Designing a minibinder for a DUF86 domain-containing protein

The surface covered by the binder is mostly helical, with small serine and glycine residues set among leucines and isoleucines, and beside it runs a tyrosine-bearing loop. It belongs to a DUF86 domain-containing protein from Massilia glaciei.

Target sequence: METMITDPDTAKKINALLLEVSRLLDASAGIMAESACSASEKSNYISVVGQLLSIIGLDALNEIYKMHPHLLPDGYYLPGAGQE

Starting binder, 93 residues: SFNMTLTEIKQLVVNIVKDGAKNKKTLAKAVSSLLKKLRDNAKDMTDSQIIVFASAMKFAIKKLGKKNGIDKDFYEGLIKEVKETADKILAAH

Here is the predicted structure of the unmutated complex.
């Protein structure tokens, strides 16, 4: 089941916010990596960050870019992108 | 020299899995290719990069394997292989 955002201005705004959420999740993993927490706690938390980033990428960002490919950041890989 | 953010790693991994997840043969090839990439680059990666690489693989294999009707025992076997590979790499890292 895909949730499509057809309005271009709405898609642009949500894409920007989801990329910022992704940046914040990256930062949280950085905090954990530099902490005094145990290796097990670091691994467990950073694995959760990986899952959250993956949901954002697969279920939201990729769906936005299917409808609005001009929003795709340079260097981002889409399934089948660049195929003729 | 593995110069990628966690977000960039996640996006690379999930999209390669998605591109391969059409059937079990192509999914296994995508997983094998990503595990080779992880092994080849592990010395240049932080623990966080390795963890997110593996976490994104496991998540995408399960979600897309299930979505695309790939046999559960098959994609769960691939997930186990990812976990074992990442655990071995982290233990040596």
């Amino acid at each position: 089941m895909e949730t499509m955002i057809t309005d271009p201005d709405t898609a642009k705004k949500i894409n920007a916010l989801l990329l910022e959420v992704s940046r914040l999740l990256d930062a949280s993993a950085g905090i954990m990596a530099e902490s005094a927490c145990s290796a097990s706690e670091k691994s467990n938390y950073i694995s959760v960050v990986g899952q959250l980033l993956s949901i954002i990428g697969l279920d939201a960002l990729n769906e936005i870019y299917k409808m609005h490919p001009h929003l795709l950041p340079d260097g981002y890989y889409l399934p089948g992108a660049g195929q003729e | 020299s593995f110069n990628m953010t966690l977000t960039e790693i996640k996006q690379l991994v999930v999209n390669i899995v998605k591109d391969g997840a059409k059937n079990k043969k192509t999914l296994a090839k995508a997983v094998s290719s990503l595990l080779k990439k992880l092994r080849d680059n592990a010395k240049d990666m932080t623990d966080s990069q390795i963890i997110v690489f593996a976490s994104a693989m496991k998540f995408a294999i399960k979600k897309l394997g299930k979505k695309n009707g790939i046999d559960k025992d098959f994609y769960e076997g691939l997930i186990k292989e990812v976990k074992e590979t990442a655990d071995k790499i982290l233990a040596a890292h």

All structures and binding effects here are computed, not measured. The binder faces the target with helices 1 and 3. Each trial mutates the reference, meaning the best binder so far, and is compared with it.

Problem: What does S55D+F59L do in helix 3?

Solution: Predicted affinity falls sharply, and no reliable complex emerges. In the reference, S55 hydrogen-bonds to the backbone of target S47 and Q51, while F59 rests on target S54, I55 and L58. A charge so near the backbone may be costly, and leucine offers less surface than phenylalanine, but the two effects cannot be separated.

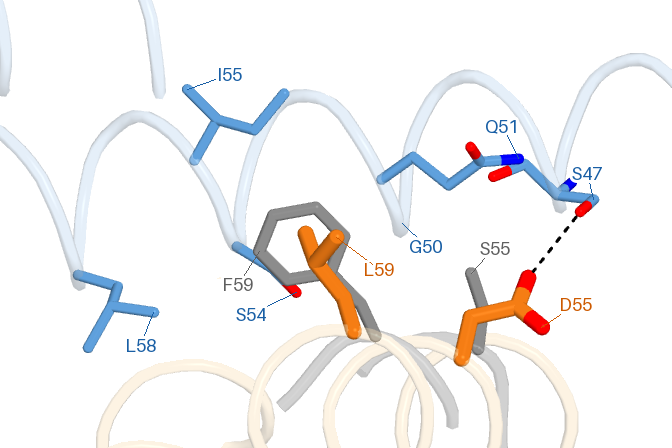
S55D+F59L near target S47, Q51, S54 and L58, with old side chains gray, new ones orange and target residues blue. Each close-up shows one of several predicted models, with close polar atoms joined by dashes; only those that persist from model to model count as bonds in the text.

Problem: How does the binder respond to T7S+K18A in helix 1?

Solution: Predicted binding is improved, and the pair enters the reference. T7 hydrogen-bonded to the backbone of target S22, whereas serine only brushes S22, D26 and L53. Alanine gives up the contact K18 made with target L58. Lost contacts do not explain a gain, though less bulk may let the helix settle.

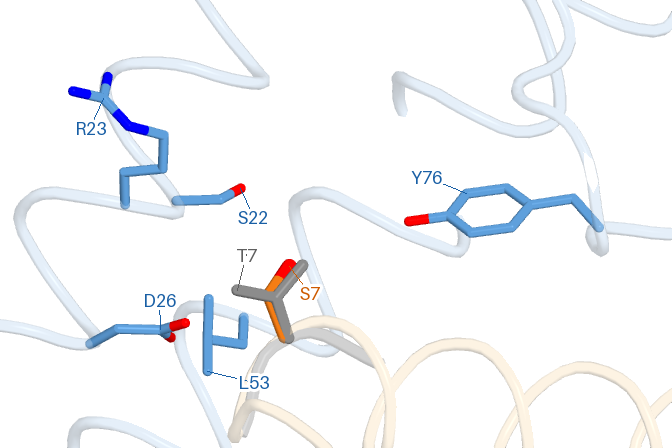
T7S beside target S22, D26 and L53.

Problem: What follows from K10A+M57A, in helices 1 and 3?

Solution: A predicted gain, so both are carried forward. K10 lay against target L53, S54 and G57, and alanine keeps only L53. Position 57 of the binder makes no lasting contact in either form. Elsewhere, binder D19 reaches target P79, while Q11 loses its hydrogen bond to target N62. Removing a long, charged chain from a tight spot may help, though M57A could contribute.

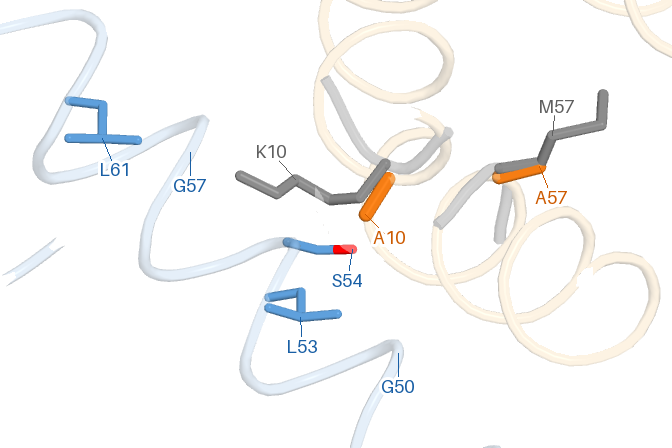
K10A+M57A, with target L53, S54 and G57.

Problem: Does S32A, in helix 2, make a difference?

Solution: Predicted binding is unchanged, and the reference stays. Neither serine nor alanine engages the target from here.

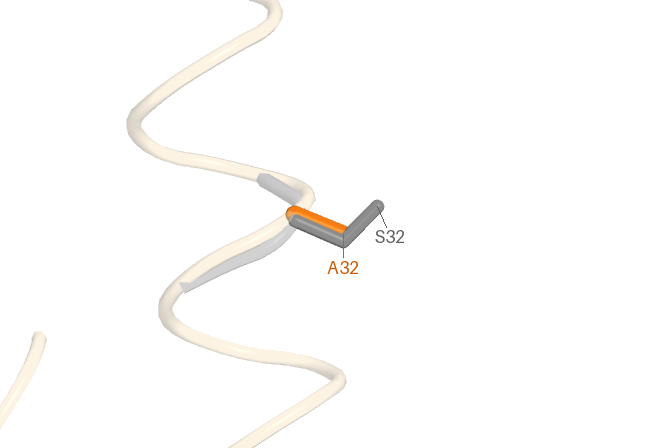
S32A, with no target residue near enough to draw.

Problem: What happens with V52N+S55H in helix 3?

Solution: The pair is predicted to be severely damaging. V52 sat against target G50, which the polar asparagine only grazes. Histidine still hydrogen-bonds to target S47 but loses serine's contacts with G50 and Q51, and binder I51 slips off S47. Glycine lets a neighboring helix come very close, so an imidazole ring may be too bulky here, though V52N may share the blame.

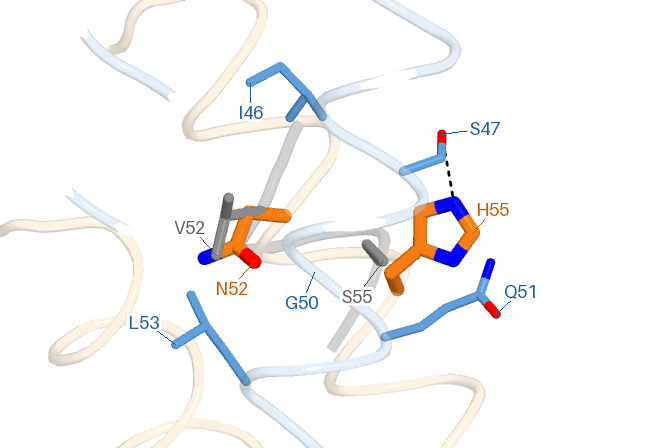
V52N+S55H against target I46, S47, G50 and Q51.

Problem: How does N15Y, in helix 1, compare?

Solution: It is inferior by the score. N15 hydrogen-bonded to target N62 and the backbone of Y77. Tyrosine trades these for a bond to Q83, while binder I16, A18 and D19 lose contacts with the target loop. The compact amide seems to hold that loop in a way the ring cannot.

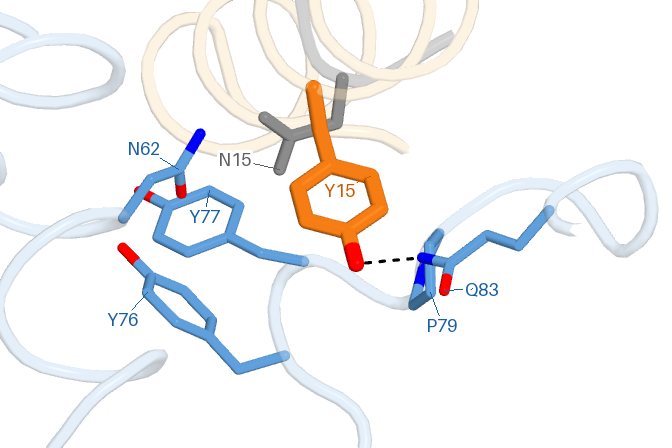
N15Y among target N62, Y77, P79 and Q83.

Problem: What is the effect of T5Y+K22T, both in loops?

Solution: Predicted affinity holds level, and neither is kept. Threonine only skimmed target D26, whereas tyrosine lies against R23 and D26. At binder position 22, a faint touch on target Q83 disappears. Extra contact at the rim need not pay.

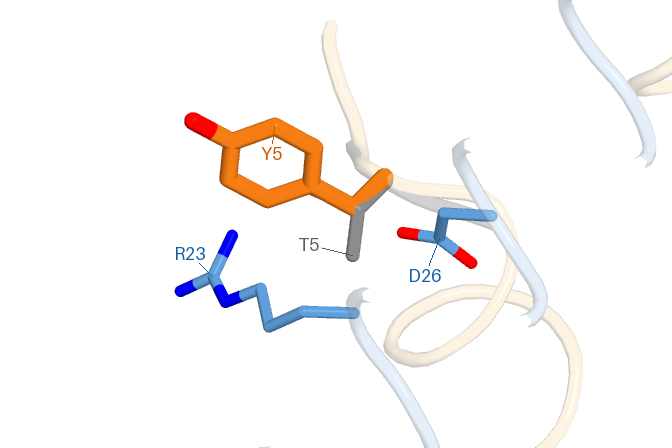
T5Y next to target R23 and D26.

Problem: What about R39K in helix 2?

Solution: It is predicted to be tolerated, without displacing the reference. The positive charge is conserved, and neither side chain holds on to the target.

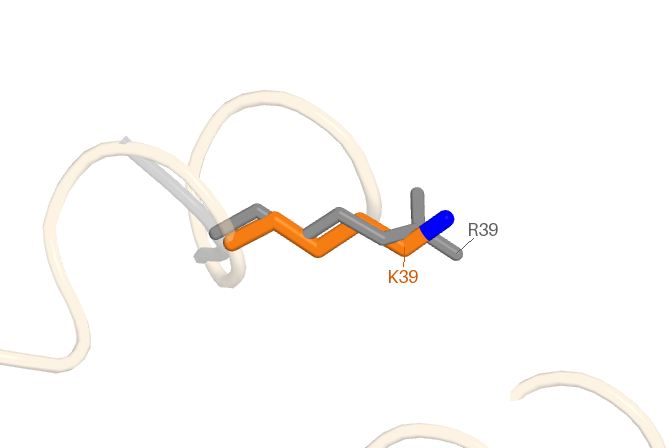
R39K, with no target residue within drawing range.

Problem: Where does Q11H+D19S, in helix 1, leave the design?

Solution: About level by the score, so the reference stands. Histidine keeps glutamine's contact with target Y76, adds G57 and hydrogen-bonds to the backbone of L53. Serine gives up aspartate's hydrogen bonds to target Y77 and the G80 backbone. A gain may offset a loss, or both may matter little.

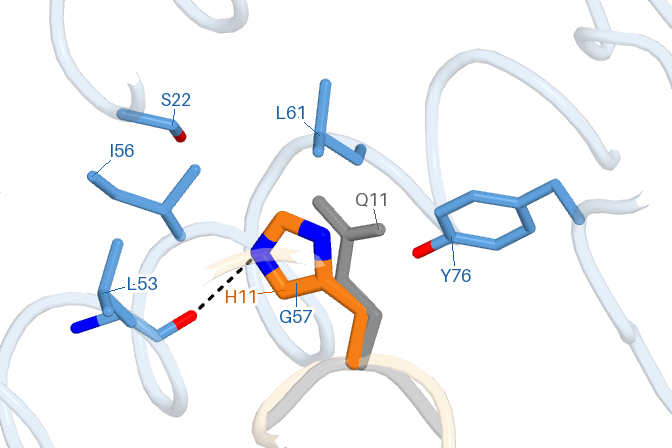
Q11H near target L53, G57 and Y76.

Problem: What comes of K22R+S48A, in a loop and helix 3?

Solution: There is no predicted gain or loss, and the pair is set aside. Arginine loses lysine's fleeting touch on target Q83. Alanine meets target I46 as serine did, suggesting that the hydroxyl is dispensable.

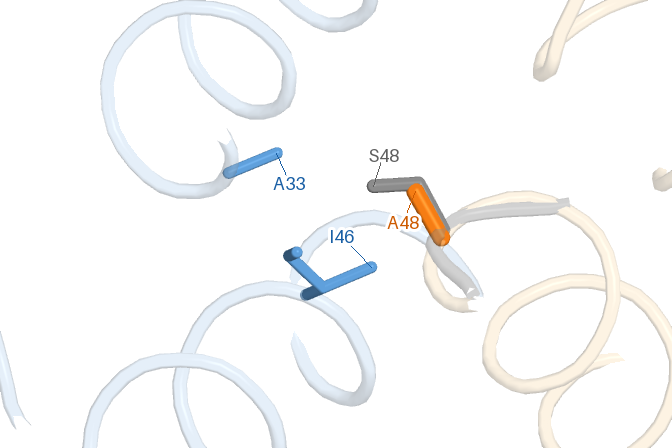
S48A beside target A33 and I46.

Problem: How does N15L+A56Y, in helices 1 and 3, fare?

Solution: The predicted loss is large, and the binder cannot be placed with confidence. Leucine's side chain cannot make the hydrogen bonds N15 offered target N62 and Y77. A56 lay just within reach of target S54, where tyrosine may not fit. Either mutation could be responsible.

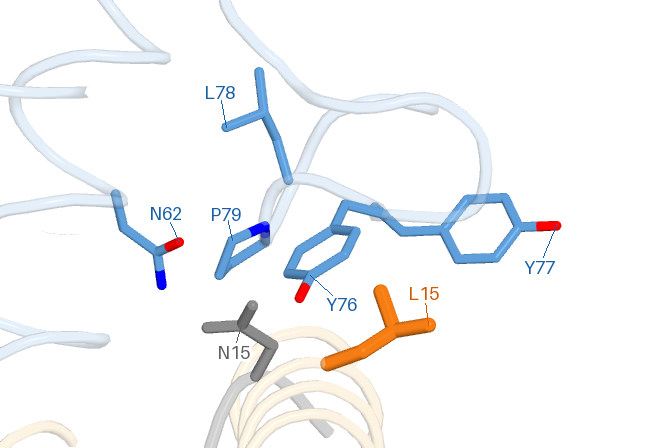
N15L with target N62, Y76, Y77 and P79.

Problem: What does A10I do in helix 1?

Solution: Predicted binding is greatly reduced. Alanine touched only target L53, while isoleucine reaches G50 and S54 too. Yet in helix 3, V52 loses target G50, S55 no longer nestles against S47, and K63 leaves L58. The branched side chain probably wedges the partners apart. The earlier lysine was also large, but may have been flexible enough to bend aside.

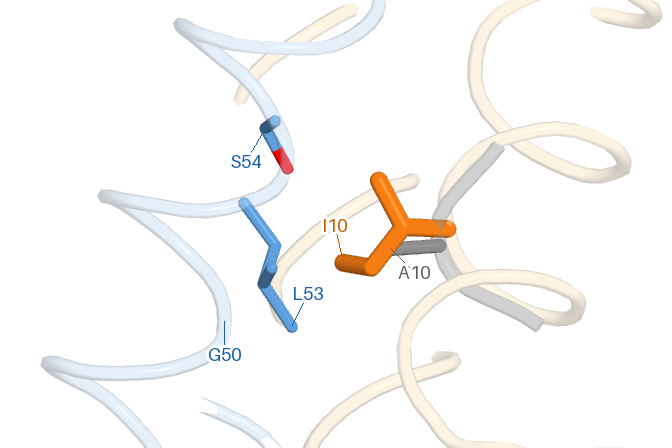
A10I facing target G50, L53 and S54.

Problem: Does T5S, in the loop before helix 1, change anything?

Solution: Predicted affinity barely moves, and the reference is retained. Serine skims target D26 just as threonine did. Together with the tyrosine result, this suggests a permissive position.

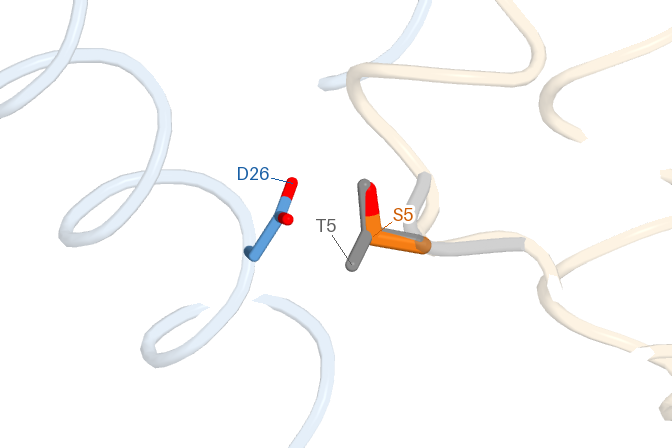
T5S near target D26.

Problem: What is the result of V14A in helix 1?

Solution: It is predicted to be advantageous and joins the reference. Valine touched target S54, and alanine meets both S54 and L58. Binder Q11 gains hydrogen bonds to target S22 and the L53 backbone, plus contact with G57, although S55 loses G50. The L58 contact also appeared with valine in several neutral trials, so the likelier explanation is a closer seating of helix 1 that benefits Q11.

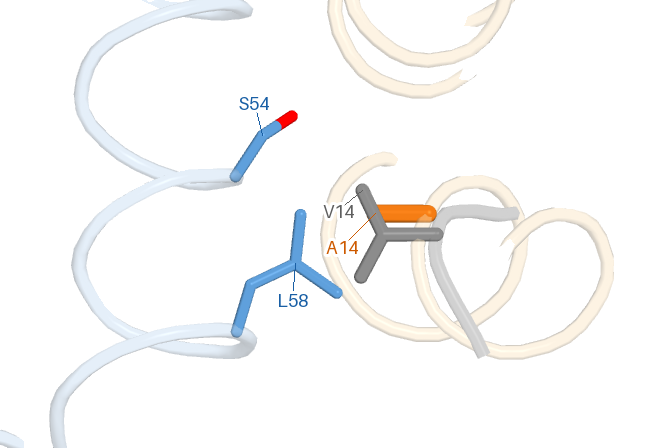
V14A against target S54 and L58.

Problem: How does Q11N+N15R play out in helix 1?

Solution: Predicted affinity drops steeply. Asparagine, a carbon shorter than glutamine, keeps target Y76 but loses G57 and the hydrogen bonds to S22 and L53. Arginine still bonds to the target Y77 backbone but loses N15's bonds to N62 and Y76. Side-chain length seems to matter, though the pair does not reveal which mutation costs more.

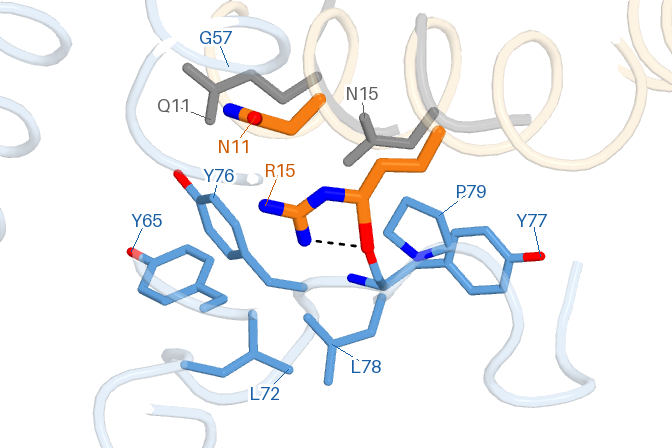
Q11N+N15R near target G57, Y76, Y77 and P79.

Problem: What happens with L6P+D19V in helix 1?

Solution: The pair is predicted to be neutral and is not adopted. Proline stays against target D26 but, lacking an amide hydrogen, loses leucine's backbone hydrogen bond to it. Valine still rests on target Y77 and P79 without aspartate's bonds to Y77 and G80. As with D19S, those bonds appear expendable.

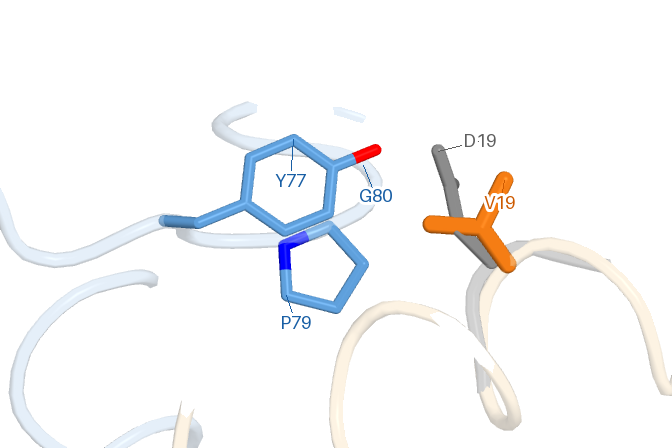
D19V beside target Y77, P79 and G80.

The best design overall carries T7S+K10A+V14A+K18A+M57A. It is far superior to the start by the score, and its interface is predicted with confidence.

Final sequence: SFNMTLSEIAQLVANIVADGAKNKKTLAKAVSSLLKKLRDNAKDMTDSQIIVFASAAKFAIKKLGKKNGIDKDFYEGLIKEVKETADKILAAH

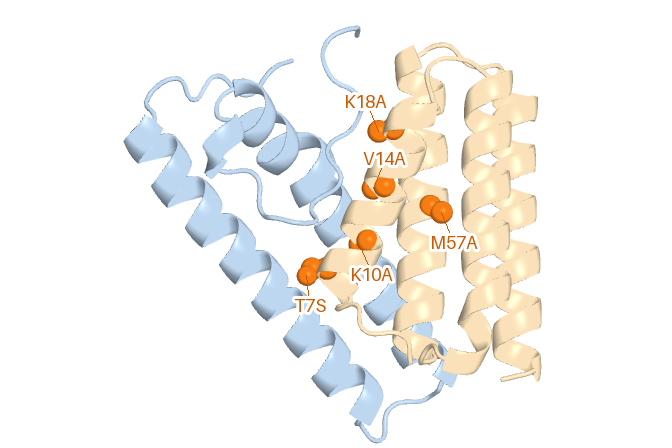
The final complex, target pale blue and binder pale orange, with side chains that differ from the start as orange spheres.

For this target, the predictions favor small side chains where helix 1 crosses target L53, S54 and L58. Alanine at binder positions 10 and 14 has the clearest support, while S7 and A18 are supported only as a pair. Among these small residues, the favored design keeps polar side chains of suitable length: Q11 reaches target S22 and the L53 backbone, and N15 links target N62, Y76 and Y77. Histidine at 11 is tolerated alongside D19S, but every variant that replaces N15 shows a predicted loss.

On helix 3, the predictions favor keeping I51 over target S43, I46 and S47, V52 against G50, a small S55 bonded to the S47 backbone, and F59 over Q51, S54 and I55. Binder K63 forms a salt bridge with target D59, and L64 covers L58. The evidence for positions 52, 55 and 59 comes from paired mutations, and 51, 63 and 64 are untested.

Binder positions 5, 6, 19, 22, 32, 39 and 48 accept the substitutions tried with little predicted effect. What the predictions disfavor is branched bulk at 10 or 14, loss of the amide at 15 and, less certainly, charge or bulk at 55 and a large ring at 56. Here a close fit appears to count for more than additional contacts.